Redesigning an antibody against Nitrospina 8-oxo-dGTP diphosphatase

The target was 8-oxo-dGTP diphosphatase from Nitrospina: MTDFSQNESLPVFVGAIVSDPDGRILCQLRDNKPGIQYPGYWTCSPGGHVEPGEPLTDAILRELHEEFEIEVDALQPLTTLRYTAADPEPPGVYNAFTAHLRTPVSEVRCNEGQKVDFFRPDAIRKLNVHPISLRFLDLFLTGKTEALS

The starting antibody Fv, with each chain numbered sequentially, was: VH: DVQLQESGPSLVKPSQTLSLTCSVTGDSITNLVWSWIRKFPGNRLEYMGYVLTERHAYYNPSLKSRISITRDTSKNQYYLDLNSVTTEDTATYYCANWRLEYWGQGTLVTVSA VL: DIVLTQSPATLSVTPGNSVSLSCRASQSVNTYLHWYQQKSHESPRLLIKAASTRVSGIPSRFSGSGSGTDFTLSINSVETEDFGMYFCQQSQSKNKTFGGGTKLEIK

In silico complex, binder last:
Amino acid sequence: MTDFSQNESLPVFVGAIVSDPDGRILCQLRDNKPGIQYPGYWTCSPGGHVEPGEPLTDAILRELHEEFEIEVDALQPLTTLRYTAADPEPPGVYNAFTAHLRTPVSEVRCNEGQKVDFFRPDAIRKLNVHPISLRFLDLFLTGKTEALS
Amino acid sequence: DVQLQESGPSLVKPSQTLSLTCSVTGDSITNLVWSWIRKFPGNRLEYMGYVLTERHAYYNPSLKSRISITRDTSKNQYYLDLNSVTTEDTATYYCANWRLEYWGQGTLVTVSA
Amino acid sequence: DIVLTQSPATLSVTPGNSVSLSCRASQSVNTYLHWYQQKSHESPRLLIKAASTRVSGIPSRFSGSGSGTDFTLSINSVETEDFGMYFCQQSQSKNKTFGGGTKLEIK
């Protein structure tokens, strides 16, 4: 269902898989507190909520700047995943992007969450990763896109 | 080779709007975050704010009711508008990237009756 | 706002001698403190970023040190082209602020 002219009933999110020049992926260790989904898990597609009337690309750039104070280029859509109340995942429309880090790795900040780090894809398999982020990583690493989702 | 060049009036009357343009070459304006800074007589530097996207900017709280920073990606330019100027707004105005690594040459704006 | 206080306001030095310029922050800026040189009628030039990292192309006689609230820019064996204004700038907060500057002049 892509009735997202009618998305007033589902929240809309953005996230980005951000690669450094060595092919490592920016990951954020989520806060370990009881009021959030998947506390203490990593996300390797960090982002946030889309504001009313905000284009998706504006939203992801804003979230990356607010959370990490980073600049990126080569921003591209990857896929969109939709979850409803019938799903185990939190309901919402989750829009994923890929991008390349322009900011030196040493200058990336952690303004939200416990910490940030860069991992090669094989190292990510050993982390506890938020399931929606893990789904995006799988699509990114296999080269598949969900262009129809 | 990112290069920045300020342009606009050198003289503005009190109560008017100061409007400046920064032209960017050597990179797309969409790839970086862009700032305005001013230097007052007496060598005091003040960070004025930045523009991230067409919808998102940050403004120094001391200026926030008077300032607007916007961009036009089709022209590879970004802009400063400072409303209701007084003689205390006389300064050299610089454009720069957000990390303040690349600076324009600066343009002196005098606010005088 | 994070206030940066630079001292001295003016420093007179004979070329060949070494100097140190001080920048003190009103609260911790961690290592997010940067140093600029500005000569008459020129734009600021970034010398040192993140307290101690010299920018590519900056002479090795410039060095930076410090963290938290106390920072120093050192110029070893000052050359005639080094005279001018020096500013510190913090990026710990979104509202970036600058110090009042130190004028380095010939003695």
């Amino acid at each position: 269902m892509t009735d997202f002219s009618q998305n007033e009933s589902l929240p809309v999110f953005v996230g980005a898989i951000v690669s450094d020049p060595d092919g490592r992926i920016l990951c954020q260790l989520r806060d370990n507190k009881p009021g959030i989904q998947y506390p203490g898990y990593w996300t390797c597609s960090p982002g946030g909520h889309v504001e009313p009337g905000e284009p998706l690309t504006d939203a992801i750039l804003r979230e990356l700047h607010e959370e990490f104070e980073i600049e990126v280029d080569a921003l591209q859509p990857l896929t969109t995943l939709r979850y409803t109340a019938a799903d185990p995942e939190p309901p919402g429309v989750y829009n994923a992007f890929t991008a390349h880090l322009r900011t030196p790795v040493s200058e990336v900040r952690c303004n939200e969450g416990q910490k940030v780090d860069f991992f090669r894809p094989d190292a990510i398999r050993k982390l506890n990763v938020h399931p929606i982020s893990l789904r995006f990583l799988d699509l990114f690493l296999t080269g598949k896109t969900e262009a129809l989702s | 080779d990112v290069q920045l060049q300020e342009s606009g009036p050198s003289l503005v009357k009190p109560s008017q709007t100061l409007s400046l343009t920064c032209s960017v070459t050597g990179d797309s304006i969409t790839n970086l975050v862009w700032s305005w800074i001013r230097k007052f007589p007496g060598n005091r530097l003040e960070y004025m704010g930045y523009v991230l996207t067409e919808r998102h900017a940050y403004y120094n709280p001391s200026l926030k009711s008077r300032i607007s920073i916007t961009r036009d990606t089709s022209k590879n330019q970004y802009y400063l508008d400072l409303n209701s100027v007084t003689t205390e707004d006389t300064a050299t105005y610089y454009c720069a990237n957000w990390r303040l690594e690349y600076w324009g040459q600066g343009t002196l704006v005098t606010v005088s009756a | 706002d994070i206030v940066l206080t630079q001292s001295p306001a003016t420093l007179s030095v004979t070329p060949g001698n070494s100097v140190s310029l001080s920048c003190r922050a009103s609260q911790s800026v961690n290592t997010y403190l940067h140093w600029y040189q500005q000569k008459s009628h020129e734009s600021p030039r970034l010398l040192i970023k993140a307290a101690s990292t010299r920018v590519s192309g900056i002479p090795s006689r410039f060095s930076g040190s410090g963290s938290g609230t106390d920072f120093t820019l050192s110029i070893n064996s000052v050359e005639t082209e080094d005279f001018g204004m020096y500013f510190c700038q913090q990026s710990q907060s979104k509202n970036k602020t600058f110090g009042g500057g130190t004028k380095l002049e010939i003695k």

All structures and changes in binding were computed predictions, not measurements.

1. Heavy-chain Thr53 to Lys, together with heavy-chain Trp98 to Leu, was expected to hurt badly. Thr53 had rested against target Asp58, and Trp98 against target His65 and Glu69. Leucine may have been too small to stand in for the broad ring, but the variant could not be placed reliably on the target. The starting design remained the incumbent.

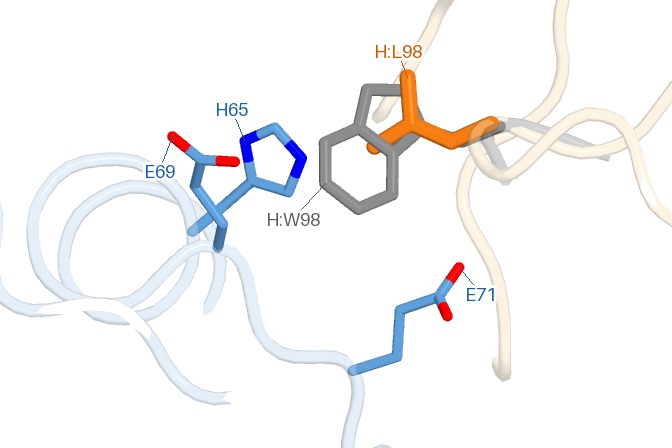
Heavy-chain Trp98 to Leu, overlaid on the earlier pose, with the old side chain gray, the new one orange, and target His65, Glu69 and Glu71 blue. In every panel, a dashed line is a polar contact in that particular model; only those that persist from model to model count as bonds in the text.

2. The heavy-chain replacements Arg55 to Gln and Arg99 to His were far inferior by the score. Arg55 had touched target Glu54 and Pro55, while Arg99 had hydrogen-bonded to the target's Glu69 backbone and formed a salt bridge with its Glu107. No dependable pose emerged, though removing positive charge beside such an acidic surface was a plausible cause.

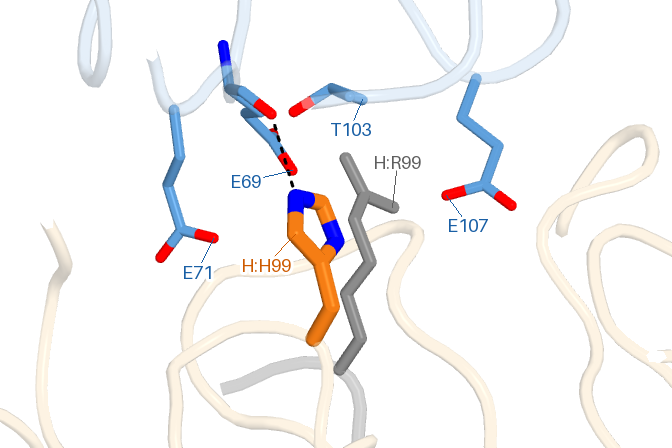
Heavy-chain Arg99 to His, with target Glu69, Glu71, Thr103 and Glu107.

3. Changing heavy-chain Leu32 to Pro and Val33 to Ile was expected to hurt greatly. Pro32 still touched target Glu71, but position 33 lost its backbone hydrogen bond to that residue and lay against target His65 instead. Proline restricts the backbone and may have bent the loop out of alignment.

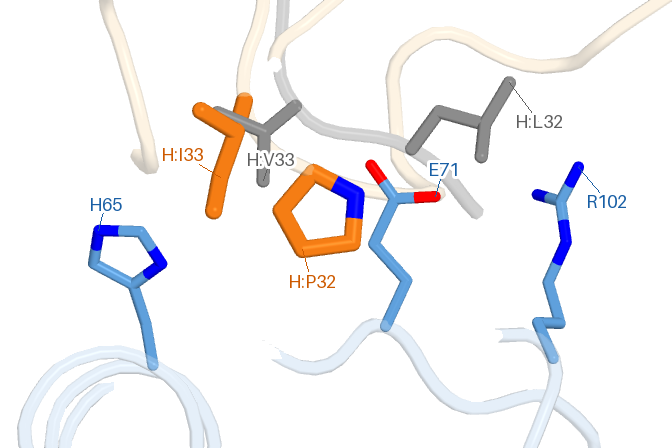
Heavy-chain Leu32 to Pro and Val33 to Ile, with target His65, Glu71 and Arg102.

4. Heavy-chain His56 to Tyr with light-chain Tyr32 to Trp scored about level, leaving the incumbent in place. Position 56 stayed against target Arg62 and traded a hydrogen bond to target Glu54 for one to Glu66. The larger light-chain ring reached target Glu107 as well as Arg109. Both sites seemed to tolerate a different aromatic residue.

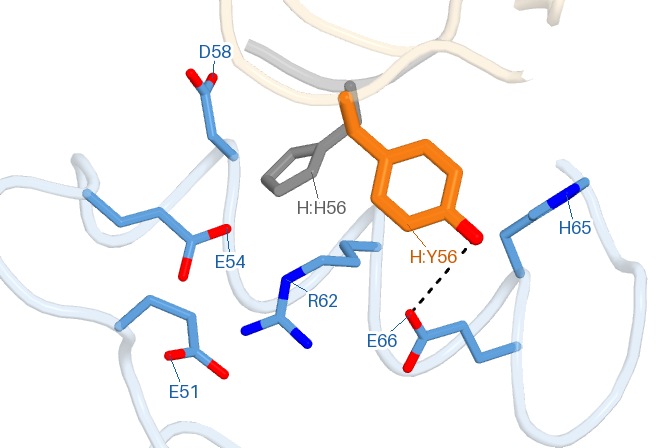
Heavy-chain His56 to Tyr, with target residues including Glu54, Arg62 and Glu66.

5. A variant carrying heavy-chain Thr53 to Tyr and light-chain Gln92 to Tyr was far inferior by the score. Thr53 had sat against target Asp58, and Gln92 had hydrogen-bonded to target Arg109 through both backbone and side chain. The rings may have crowded these polar sites, but the pose was too uncertain to tell.

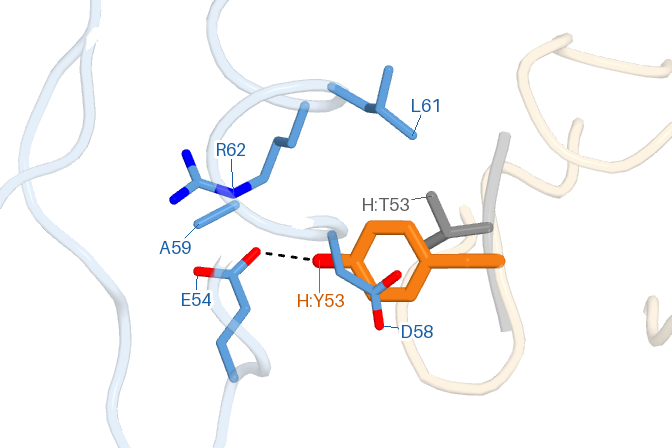
Heavy-chain Thr53 to Tyr, with target residues including Asp58, Leu61 and Arg62.

6. Heavy-chain Leu52 to Phe and Trp98 to Val were expected to hurt severely. Leu52 had lain against Arg62 and His65 on a target helix, with Trp98 also meeting that histidine. The variant found no convincing position. Enlarging one side chain while shrinking the other probably spoiled the fit around the helix.

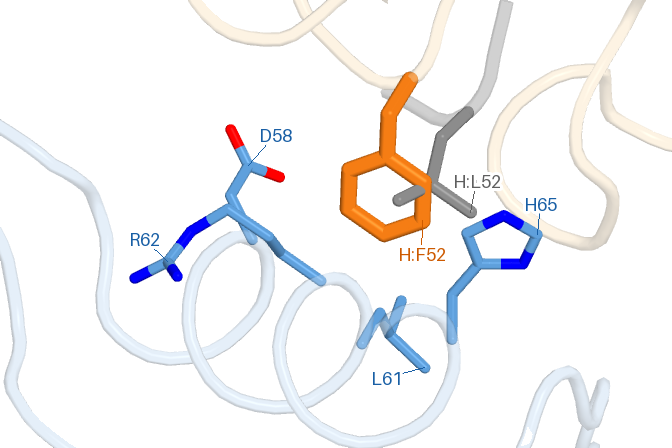
Heavy-chain Leu52 to Phe, with target Asp58, Leu61, Arg62 and His65.

7. Pairing heavy-chain Asn31 to Asp with light-chain Tyr32 to Phe was inferior by the score. Asn31 had touched target Arg102. Rather than pairing with that positive charge, the aspartate only grazed target Leu61, Val72, Asp73 and Leu75, a largely hydrophobic patch unlikely to welcome an acid. Phe32 kept its contact with target Arg109.

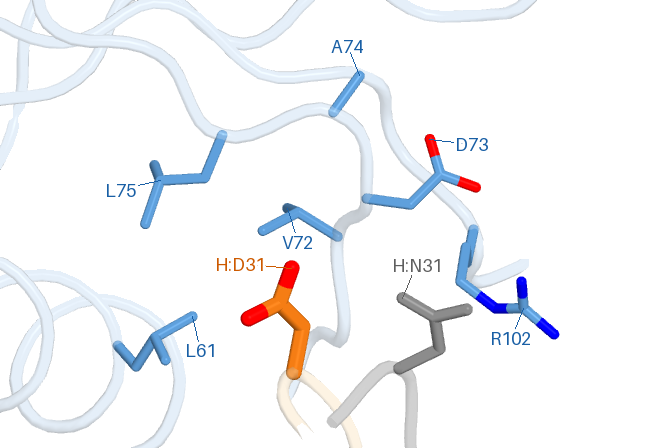
Heavy-chain Asn31 to Asp, with target residues including Leu61, Asp73 and Arg102.

8. Heavy-chain Thr30 to Glu and Leu32 to Met were expected to help, and this variant became the incumbent. Leucine had touched target Glu71, and the longer, flexible methionine reached target Arg102 too. Heavy-chain Asn31 settled against target Leu61, while light-chain Gln92 lost its side-chain hydrogen bond to target Arg109. Position 30 made no lasting contact before or after, so methionine offered the more visible explanation, though the replacements were never separated.

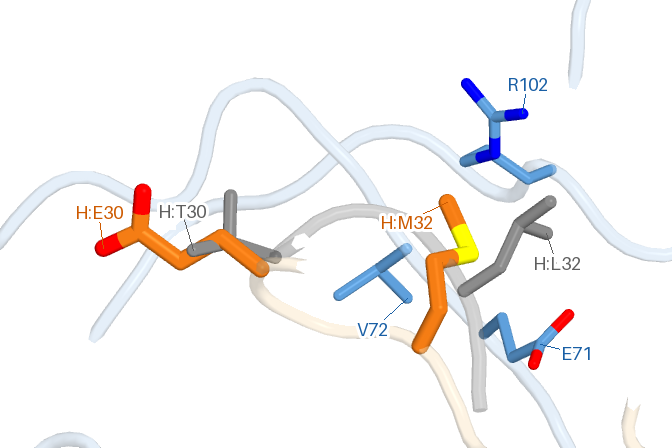
Heavy-chain Thr30 to Glu and Leu32 to Met, with target Glu71, Val72 and Arg102.

9. With heavy-chain Val33 to Pro and light-chain Tyr32 to Phe, the variant was inferior to the new incumbent by the score. Val33 had touched target His65 and made a backbone hydrogen bond to target Glu71. Proline, which lacks a backbone amide hydrogen, lost that bond and only brushed those residues, a likely cost. Phe32 stayed against target Arg109.

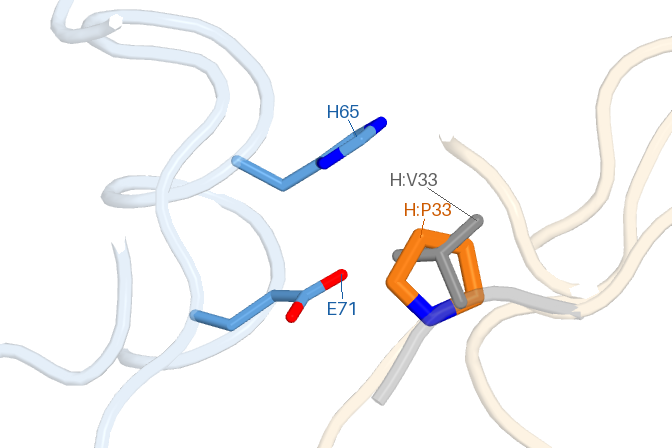
Heavy-chain Val33 to Pro, with target His65 and Glu71.

10. The light-chain replacements Tyr32 to Phe and Ser91 to Glu were expected to hurt. The ring still met target Arg109, and position 91 kept its backbone hydrogen bond to that arginine, but the new acid formed no salt bridge. These unchanged contacts did not explain the decline.

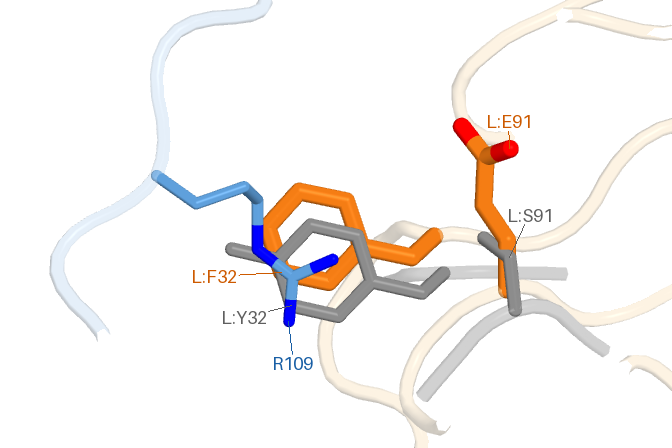
Light-chain Tyr32 to Phe and Ser91 to Glu, with target Arg109.

11. Heavy-chain Arg55 to Ser plus light-chain Ser91 to Thr was expected to make little difference, and the incumbent stayed. Position 55 exchanged contact with target Pro55 for a hydrogen bond to target Asp58, while Thr91 preserved the backbone bond to target Arg109. A positive charge at position 55 therefore appeared dispensable.

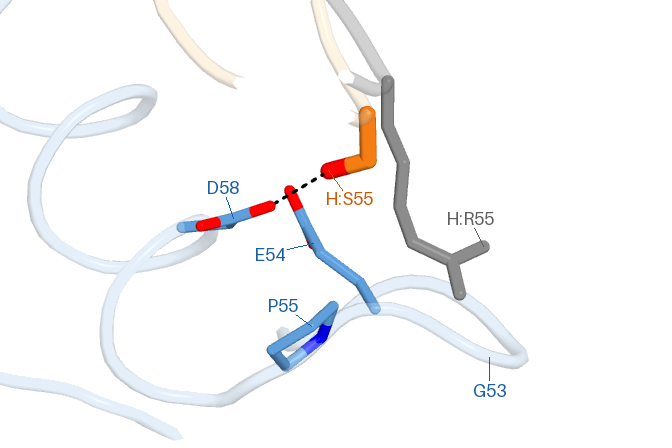
Heavy-chain Arg55 to Ser, with target Gly53, Glu54, Pro55 and Asp58.

12. Heavy-chain Tyr50 to Glu and light-chain Lys49 to Asn gave a variant inferior by the score. Tyr50 had leaned on target His65, which glutamate scarcely reached. The salt bridge from Lys49 to target Glu107 became a hydrogen bond from a neutral side chain. Losing either the aromatic surface or the charge pairing could have been responsible.

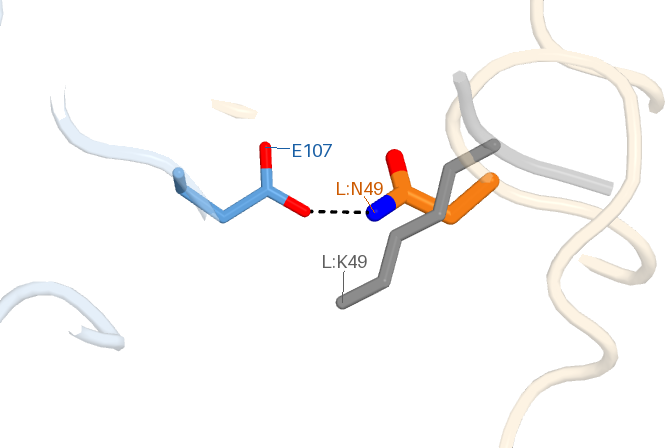
Light-chain Lys49 to Asn, with target Glu107.

13. Changing heavy-chain Asp27 to Met and Arg99 to Glu was expected to hurt sharply. Their respective salt bridges to target Arg102 and Glu107 vanished, along with the hydrogen bond to the target's Glu69 backbone. Met27 hardly met the arginine, and Glu99 sat near target Glu71 and Glu107, where the negative charges probably repelled.

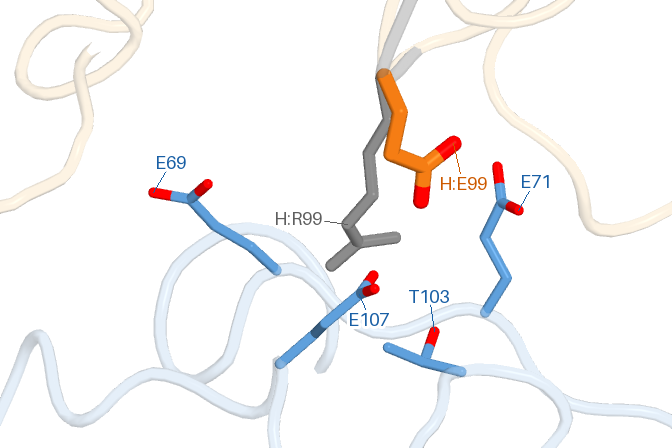
Heavy-chain Arg99 to Glu, with target Glu69, Glu71, Thr103 and Glu107.

14. Heavy-chain Val33 to Leu with Thr53 to Asn was inferior by the score. Leu33 retained both the contact with target His65 and the backbone bond to target Glu71, and Asn53 still touched target Asp58. The contacts offered no clear reason for the setback.

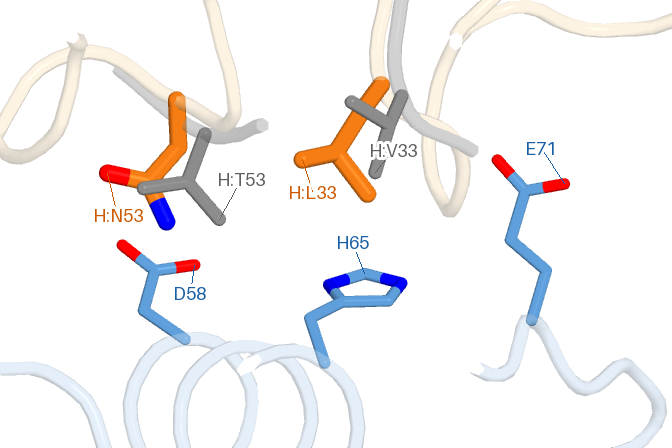
Heavy-chain Val33 to Leu and Thr53 to Asn, with target Asp58, His65 and Glu71.

15. A variant carrying heavy-chain Tyr50 to Trp and Tyr58 to Gly was superior by the score and became the incumbent. Trp50 lay against target His65 as tyrosine had, and position 58 had no persistent target contact in either form. The gains appeared elsewhere: heavy-chain Leu52 reached target Leu61, light-chain Tyr32 hydrogen-bonded to target Arg109, and light-chain Lys94 met target Glu69. Enlarging one ring while removing another may have let the surrounding loops settle closer.

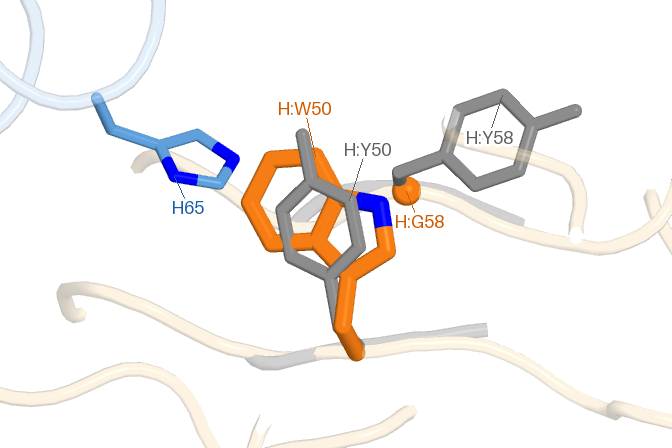
Heavy-chain Tyr50 to Trp and Tyr58 to Gly, with target His65.

16. Heavy-chain Val33 to Ile and Trp50 to Tyr roughly tied with the incumbent by the score and were not kept. Ile33 held valine's contacts and also leaned on target Glu71, while Tyr50 added a hydrogen bond to target His65. Heavy-chain Thr53 gained a hydrogen bond to target Asp58 and contact with Leu61. Target Glu107 lost its salt bridge with heavy-chain Arg99 but also escaped the like charge of heavy-chain Glu101. Gains and losses apparently balanced.

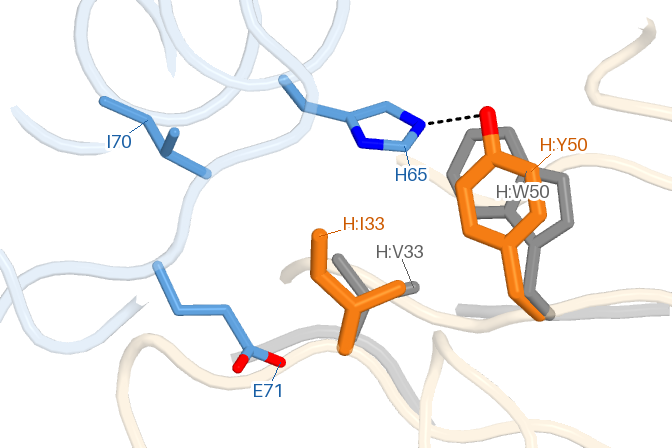
Heavy-chain Val33 to Ile and Trp50 to Tyr, with target His65, Ile70 and Glu71.

The best design was variant 15, far superior to the start by the score and with a confidently predicted interface. It carried heavy-chain Thr30 to Glu, Leu32 to Met, Tyr50 to Trp and Tyr58 to Gly: VH: DVQLQESGPSLVKPSQTLSLTCSVTGDSIENMVWSWIRKFPGNRLEYMGWVLTERHAGYNPSLKSRISITRDTSKNQYYLDLNSVTTEDTATYYCANWRLEYWGQGTLVTVSA VL: DIVLTQSPATLSVTPGNSVSLSCRASQSVNTYLHWYQQKSHESPRLLIKAASTRVSGIPSRFSGSGSGTDFTLSINSVETEDFGMYFCQQSQSKNKTFGGGTKLEIK

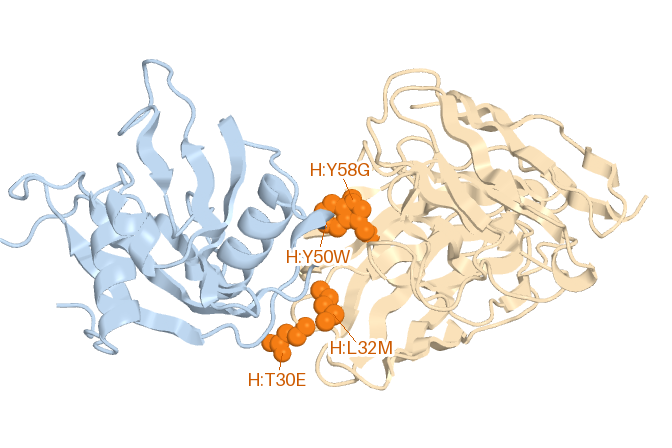
The final complex, with the target pale blue, the antibody pale orange and the replaced side chains as orange spheres.

The predictions favored hydrophobic and aromatic cover over the target helix bearing Leu61, Arg62 and His65: heavy-chain Leu52, Trp98, and tryptophan or tyrosine at 50. Near target Glu71, they favored heavy-chain Met32, and valine or isoleucine at 33 with its backbone hydrogen bond intact. Heavy-chain Glu30 and Gly58 accompanied the gains without an isolated role.

Around that core, the preferred design matched charges, setting heavy-chain Asp27 against target Arg102, and heavy-chain Arg99 and light-chain Lys49 against target Glu107. It held target Arg109 with light-chain Tyr32 and the backbone at light-chain positions 91 and 92.

Because replacements came in pairs, individual blame remained uncertain. Still, the predictions argued against shrinking heavy-chain Trp98, replacing Arg99, enlarging Thr53, or putting proline at 32 or 33. On the light chain, every variant with phenylalanine at 32 was expected to hurt.